# Substitutions in a minibinder against Y73F4A.2

The target is the DOMON domain-containing protein Y73F4A.2 of Caenorhabditis elegans.

Target sequence: KTCKYDSSDFEVYWRFANNSINMQFMNTDIKNNEWTGVGFGDDKNNFVGVFFMVSNNQVTVRTGSTTQHGPPTFTQSGTNTASVSTQALNYFPEDKTMSAVVQIPIQFNGRSLQSCQKWRFVKSGKIENGQLTRNDKSPKEKKVCPMECN

Starting binder sequence: MKSQEEMVVDRLEEVAEKLGLSMEELIEKIEEKLSGFKDEFGKKVYEQVRKVKKEKPKSFEDFVERLIERFPEEDRIRALFYILVSLRRIEKE

Computed backbone of the complex, before any changes:
């Protein structure tokens, strides 16, 4: 069973498998020098997430924690490859669309993603001088029970 | 990979139903939108969709399955994103 979050700015699908959340993430209204992402946690003042940065028609990914208004604080571990894995990162400039597949382990940044909790979809914020700024708008919230999306 | 294929099939069926298009009509429109990509990979997706269309797939599932088989495994998800972007272009018309 595949679950989704579909809005004017997002087409996001996920399944739970192999102790991971397999997520197909599309933001359909994002420009170069902007960031977007998905966060996990009921506490709007401290939640963890996966963040995508669009620059020079390329998409990069970082993980970290943030608040409702950002900007994120990135994970500082020397080896962050075990936190998530990604593939099919792409930016479609004419469509203002970024895409990615990300596998997020259920034990993620000191949190369990297994339980039902709020997921928070951050539409965009700016990237200025290599630094993320506050997101333009509060994230959209959706209660998600990932074990039901198997 | 399998869940991405299923998501794309569901989106194809949804768009065809919403717009009142046959499978063949929607594949024609997808081919048209793919012809507009300027990048090398987009051109490759366009070329393979043209070939799969000529094979007369029996369902959207068959269409997707034939399409991804024309790509090395590491490129299959990326090709599917080009289909999804093309569907969004069709919906915006």
């Amino acid at each position: 069973k595949t679950c989704k979050y579909d809005s004017s700015d997002f087409e996001v699908y996920w399944r739970f498998a192999n102790n991971s959340i397999n997520m197909q993430f599309m933001n359909t209204d994002i420009k170069n020098n902007e960031w977007t992402g998905v966060g996990f946690g009921d506490d709007k003042n401290n939640f963890v997430g996966v963040f995508f940065m669009v620059s020079n028609n390329q998409v990069t990914v970082r993980t970290g924690s943030t608040t409702q208004h950002g900007p994120p604080t990135f994970t500082q571990s020397g080896t962050n490859t075990a936190s998530v894995s990604t593939q099919a990162l792409n930016y479609f400039p004419e469509d203002k669309t970024m895409s990615a597949v990300v596998q997020i382990p259920i034990q993620f940044n000191g949190r369990s993603l297994q339980s039902c909790q709020k997921w928070r979809f951050v539409k965009s914020g700016k990237i200025e001088n290599g630094q993320l700024t506050r997101n333009d708008k509060s994230p959209k919230e959706k209660k998600v029970c990932p074990m039901e999306c198997n | 990979m399998k869940s991405q294929e299923e998501m794309v099939v569901d989106r194809l069926e949804e768009v065809a139903e919403k717009l009142g298009l046959s499978m063949e009509e929607l594949i024609e429109k997808i081919e048209e939108k793919l012809s507009g990509f300027k990048d090398e990979f987009g051109k490759k997706v366009y070329e393979q969709v043209r070939k799969v269309k000529k094979e007369k797939p029996k369902s959207f599932e068959d269409f997707v399955e034939r399409l991804i088989e024309r790509f090395p495994e590491e490129d299959r998800i990326r090709a599917l994103f080009y289909i999804l972007v093309s569907l969004r272009r069709i919906e915006k018309e």

All structures and binding outcomes here are computed predictions, not experimental measurements.

(1) The first variant changes the starting binder by Val15→Tyr + Arg78→Gln + Phe81→Ile. Val15 has no steady contact, Arg78 grazes target Ala88 and Asn90, and Phe81 covers a patch including target Met26 and Val101. Predicted affinity increases, making this the working design. Tyr15 and Gln78 hydrogen-bond to target Glu11 and Asn90, respectively, while Ile81 meets target Phe92. The smaller hydrophobic residue may fit better, although its effect is not isolated.

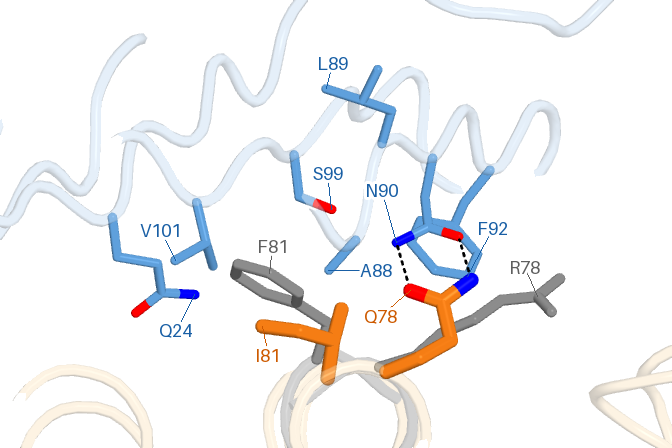
Phe81→Ile and Arg78→Gln near target Asn90, Phe92 and Val101, with old side chains gray, new ones orange and target residues blue. Here and below, any dashes link polar atoms that lie close in one sampled model; the discussion ignores those that don't recur across predictions.

(2) Ser3→Glu + Gln4→Trp alters helix 1, where Ser3 brushes target Arg15 and Gln4 touches target Asn22 and Val101. Predicted binding is unchanged, and the working design stays. Trp4 additionally reaches target Gln87, Val102 and Gln103, but contacts lost by binder Met7 may offset this.

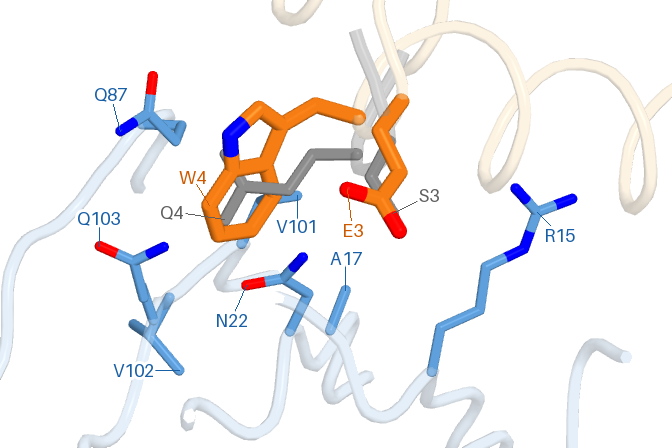
Gln4→Trp and Ser3→Glu near target Arg15, Asn22 and Val101.

(3) Ser3→Thr + Gln4→Met + Met7→Tyr replaces the same pair and Met7, which contacts target Thr2, Trp14, Arg15 and Gln24. Computed binding holds level, and nothing is kept. The binder shifts, bringing Thr3 and Tyr7 against target Tyr13, apparently trading contacts without net benefit.

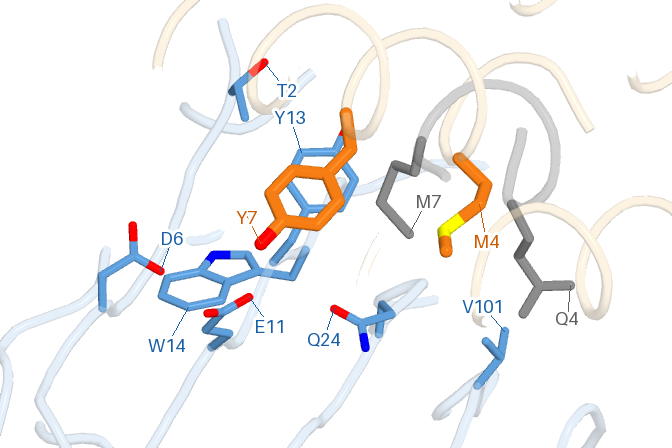
Met7→Tyr and Gln4→Met near target Tyr13 and Gln24.

(4) Met1→Thr + Met7→Tyr + Arg88→His combines that Met7 substitution with changes to the noncontacting Met1 and to Arg88, which salt-bridges target Glu11. Predicted binding is reduced, and the variant is dropped. Tyr7 hydrogen-bonds to target Glu11, while His88 retains only target Thr28. Leaving position 88 without a polar partner may contribute.

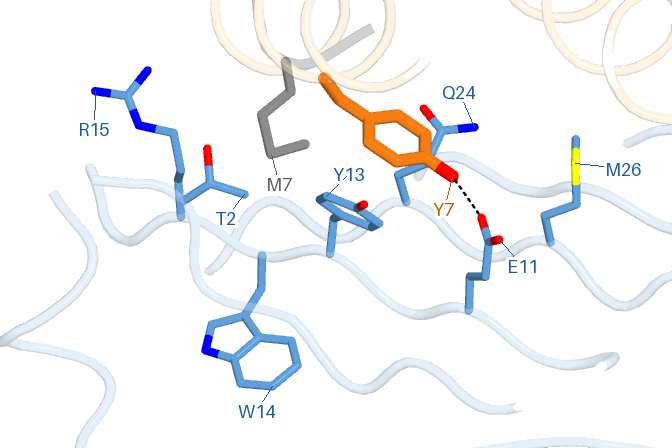
Met7→Tyr near target Glu11, Tyr13 and Gln24.

(5) Met7→Tyr + Ile81→Phe + Arg88→Lys replaces residues touching target Trp14, Phe92 and Glu11, respectively. Computed binding goes down sharply, so the working design stands. Lys88 preserves the salt bridge, but the binder moves, with Tyr7 against target Arg15 and Phe81 back on its original patch. The two added rings may be hard to accommodate together.

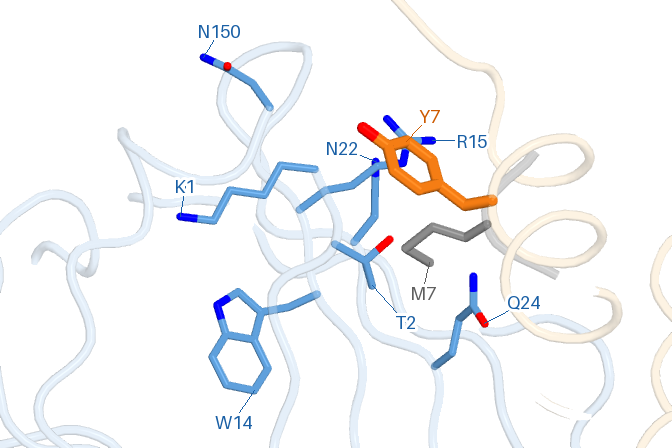
Met7→Tyr near target Thr2, Trp14 and Arg15.

(6) In Lys2→Thr + Met7→Val + Ile77→Val, Lys2 lacks steady contacts, Met7 lies against target Trp14 and Arg15, and Ile77 skims target Gln87, Ala88 and Val101. The calculation favors this variant, which becomes the working design. Val7 contacts target Tyr13, Trp14, Arg15 and Asn22, and Val77 settles against target Gln87 and Val101. Smaller side chains plausibly let both helices sit closer to the target's strands.

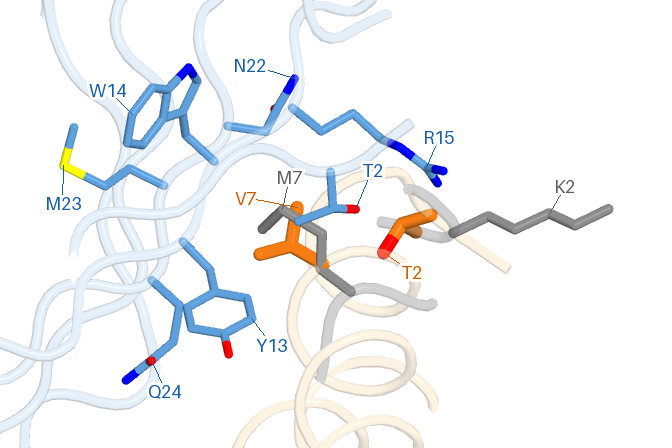
Met7→Val and Lys2→Thr with target Tyr13, Trp14, Arg15 and Asn22.

(7) Arg11→Leu + Arg88→His + Arg89→Asn replaces salt-bridging residues: Arg11 and Arg88 pair with target Glu11, and Arg89 with target Glu94 and Asp95. Predicted affinity decreases greatly, and the substitutions are discarded. Leu11 touches target Tyr13, while His88 and Asn89 hydrogen-bond to target Glu11 and Asp95, respectively. Removing so much positive charge opposite acidic residues is a likely cause.

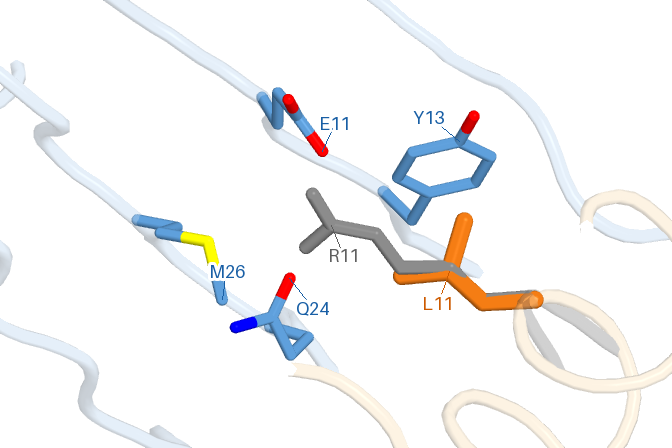
Arg11→Leu near target Glu11 and Tyr13.

(8) Leu26→Val + Val85→Ile changes a noncontacting helix 2 residue and a neighbor of target Phe92. Predicted binding is essentially unchanged, so neither is retained. Ile85 also reaches target Asp95, but an extra methyl group beside a charged residue probably offers little.

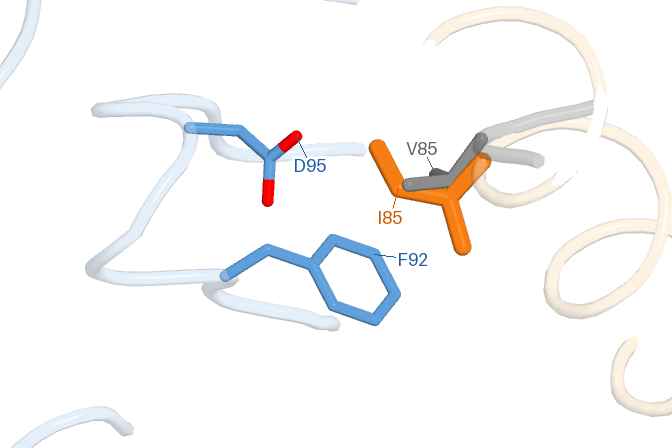
Val85→Ile near target Phe92 and Asp95.

(9) In Gln4→Ser + Val8→Leu + Arg88→Gln, the outgoing residues engage target Asn22, Gln24 and Glu11, respectively. Computed binding stays about the same, and the working design remains. Ser4 hydrogen-bonds to target Gln87 and Gln103, and Leu8 keeps its predecessor's partner. Gln88 hydrogen-bonds to target Glu11, suggesting that this position can do without a charge.

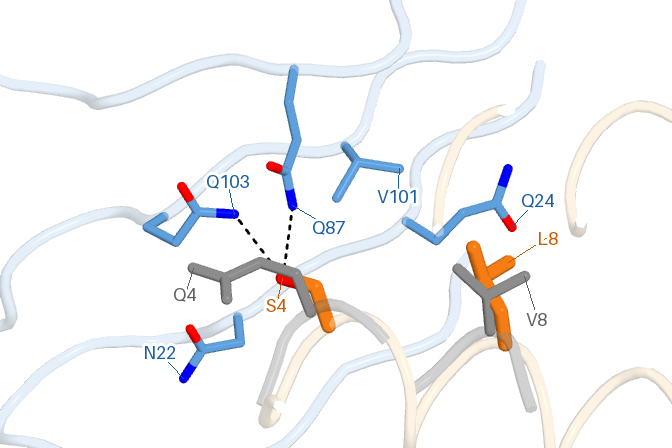
Gln4→Ser and Val8→Leu near target Gln24, Gln87 and Gln103.

(10) Next is Gln4→Leu + Arg11→Lys + Tyr82→His. Gln4 hydrogen-bonds to target Asn22, Arg11 engages target Glu11, Tyr13 and Gln24, and Tyr82 touches target Phe92. The combination is predicted to impair binding severely and is dropped. The binder repositions, with Leu4 on target Gln24 and Lys11 salt-bridging target Asp6, while His82 keeps its partner. Rearranged polar contacts along helix 1 may be responsible.

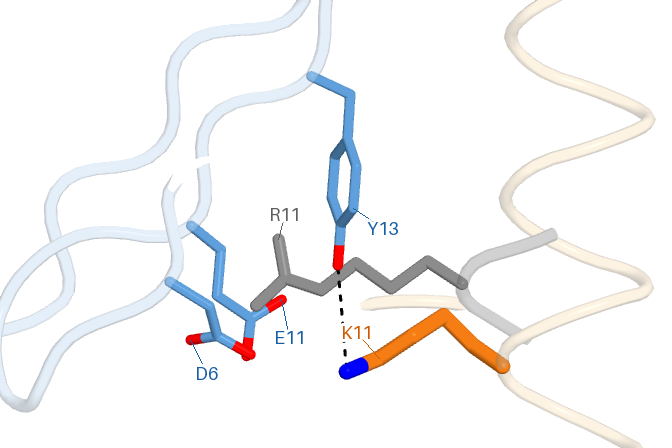
Arg11→Lys near target Asp6, Glu11 and Tyr13, with the old binder overlaid on the new pose.

(11) Ser3→Thr + Val7→Arg + Ile81→Phe replaces Ser3 beside target Asn22, Val7 on target Tyr13 through Arg15, and Ile81 against target Gln24 and Phe92. Predicted affinity decreases, and nothing carries forward. In a shifted pose, Arg7 touches target Thr2 and Tyr13, and Phe81 leaves target Phe92 for Met26, Ala88 and Ser99. Bulk at both positions again seems unfavorable.

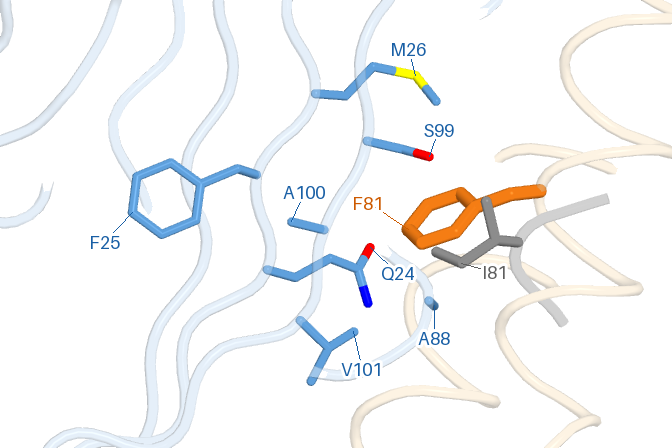
Ile81→Phe near target Gln24, Met26, Ala88 and Ser99.

(12) Arg11→Ala + Glu28→Ser replaces the arginine bonded to target Glu11 and Gln24, plus a noncontacting helix 2 residue. Computed binding goes up slightly, and both enter the working design. Ala11 touches only target Tyr13, while binder Ile81 gains target Val101. The contacts do not readily explain the gain, though alanine's small size and helix preference may help.

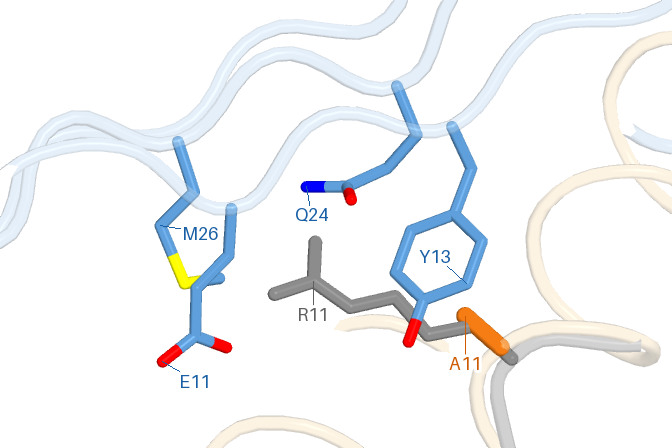
Arg11→Ala near target Glu11, Tyr13 and Gln24.

(13) In Asp10→Glu + Ser59→Asn + Tyr82→His, Asp10 bonds to target Thr2 and Arg15, Ser59 lacks steady contacts, and Tyr82 meets target Phe92. Predicted affinity is little changed, and the variant is set aside. Glu10 still touches target Thr2 but loses the polar bonds. His82 retains the aromatic contact, so either ring seems adequate.

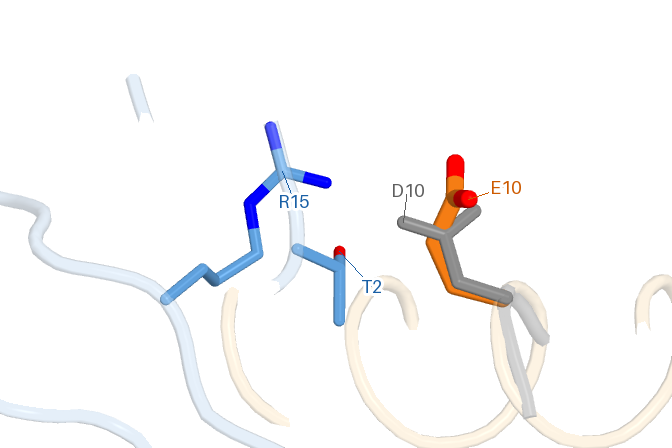
Asp10→Glu near target Thr2 and Arg15.

(14) Ser3→Leu + Phe37→Trp + Val77→Met enlarges residues touching target Asn22, Phe92 and Val101, respectively. The variant is disfavored by the calculation and discarded. Leu3 spreads onto target Tyr13, Trp14 and Arg15, Trp37 keeps its partner, and Met77 adds target Ala88. Binder Gln4 loses target Asn22 and Val101, so the added bulk may displace useful contacts.

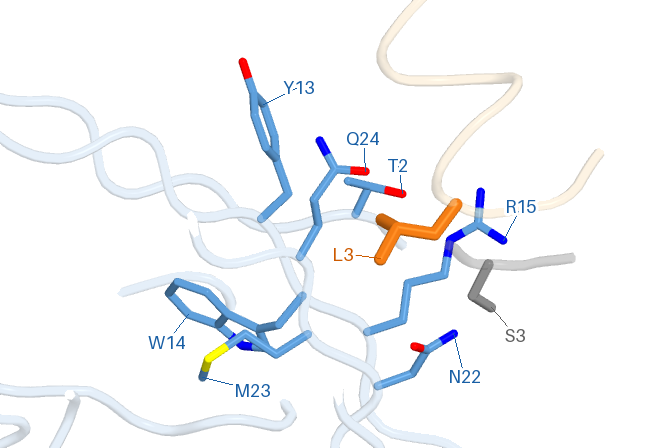
Ser3→Leu near target Tyr13, Trp14 and Arg15, with the old binder overlaid on the new pose.

(15) Glu14→Tyr + Arg88→Tyr replaces the salt-bridge partners of target Lys4 and Glu11. Predicted binding is unchanged, leaving the working design in place. Tyr14 rests on target Thr2 and Tyr13, and Tyr88 on target Met26 and Thr28. Aromatic packing may compensate for the lost charge pairs.

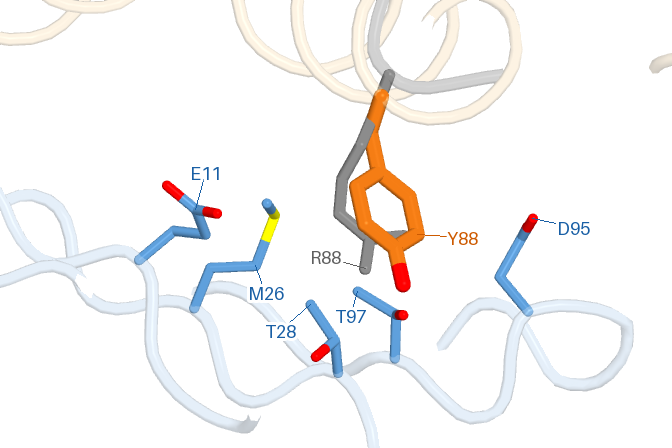
Arg88→Tyr near target Glu11, Met26 and Thr28.

(16) Tyr15→Val + Gln78→Arg reverts the residues hydrogen-bonded to target Glu11 and Asn90. Computed binding scarcely moves, and the reversions are not adopted. Val15 loses its hydrogen bond, whereas Arg78 maintains the one to target Asn90. This points to Phe81→Ile as the likeliest source of the gain in variant 1, although the background now differs.

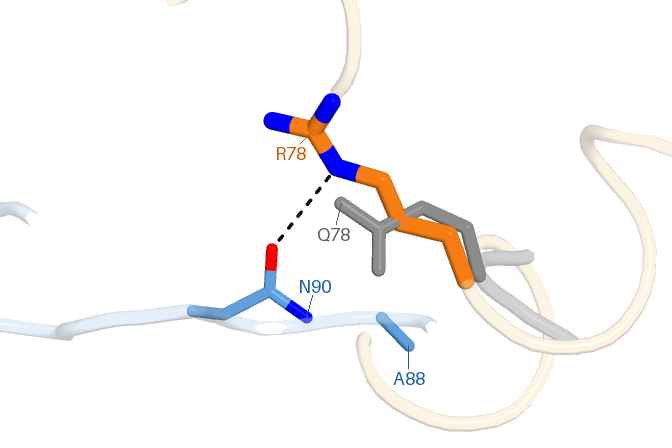
Gln78→Arg near target Ala88 and Asn90.

Variant 12 is the best design overall, with predicted binding greatly improved over the start. It carries Lys2→Thr + Met7→Val + Arg11→Ala + Val15→Tyr + Glu28→Ser + Ile77→Val + Arg78→Gln + Phe81→Ile.

Final binder sequence: MTSQEEVVVDALEEYAEKLGLSMEELISKIEEKLSGFKDEFGKKVYEQVRKVKKEKPKSFEDFVERLIERFPEEDRVQALIYILVSLRRIEKE

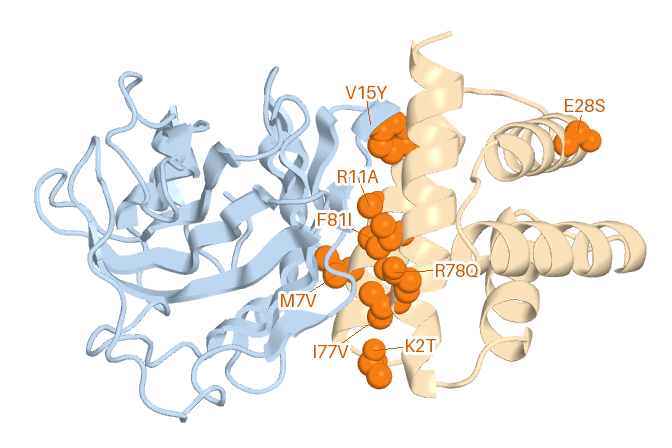
The final complex, with the target pale blue, the binder pale orange and side chains differing from the start as orange spheres.

The predictions favor compact hydrophobic side chains where binder helices 1 and 5 meet the target's strands: Val7 on target Tyr13 through Arg15, Ala11 on target Tyr13, Val77 on target Gln87 and Val101, and Ile81 on target Gln24, Phe92 and Val101. Binder Phe37, Tyr82 and Val85 also surround target Phe92. Because substitutions come in groups, these individual preferences are inferences.

The favored design adds complementary charges: binder Glu6 and Asp10 face target Arg15, binder Glu14 faces target Lys4, and binder Arg88 and Arg89 face target Glu11, Glu94 and Asp95. Position 88 tolerates glutamine or tyrosine, whereas both histidine variants reduce predicted binding. The calculations disfavor Phe81 combined with a large residue at 7, simultaneous enlargement of 3, 37 and 77, Leu4 with Lys11 and His82, and removing the arginines at 11, 88 and 89 together.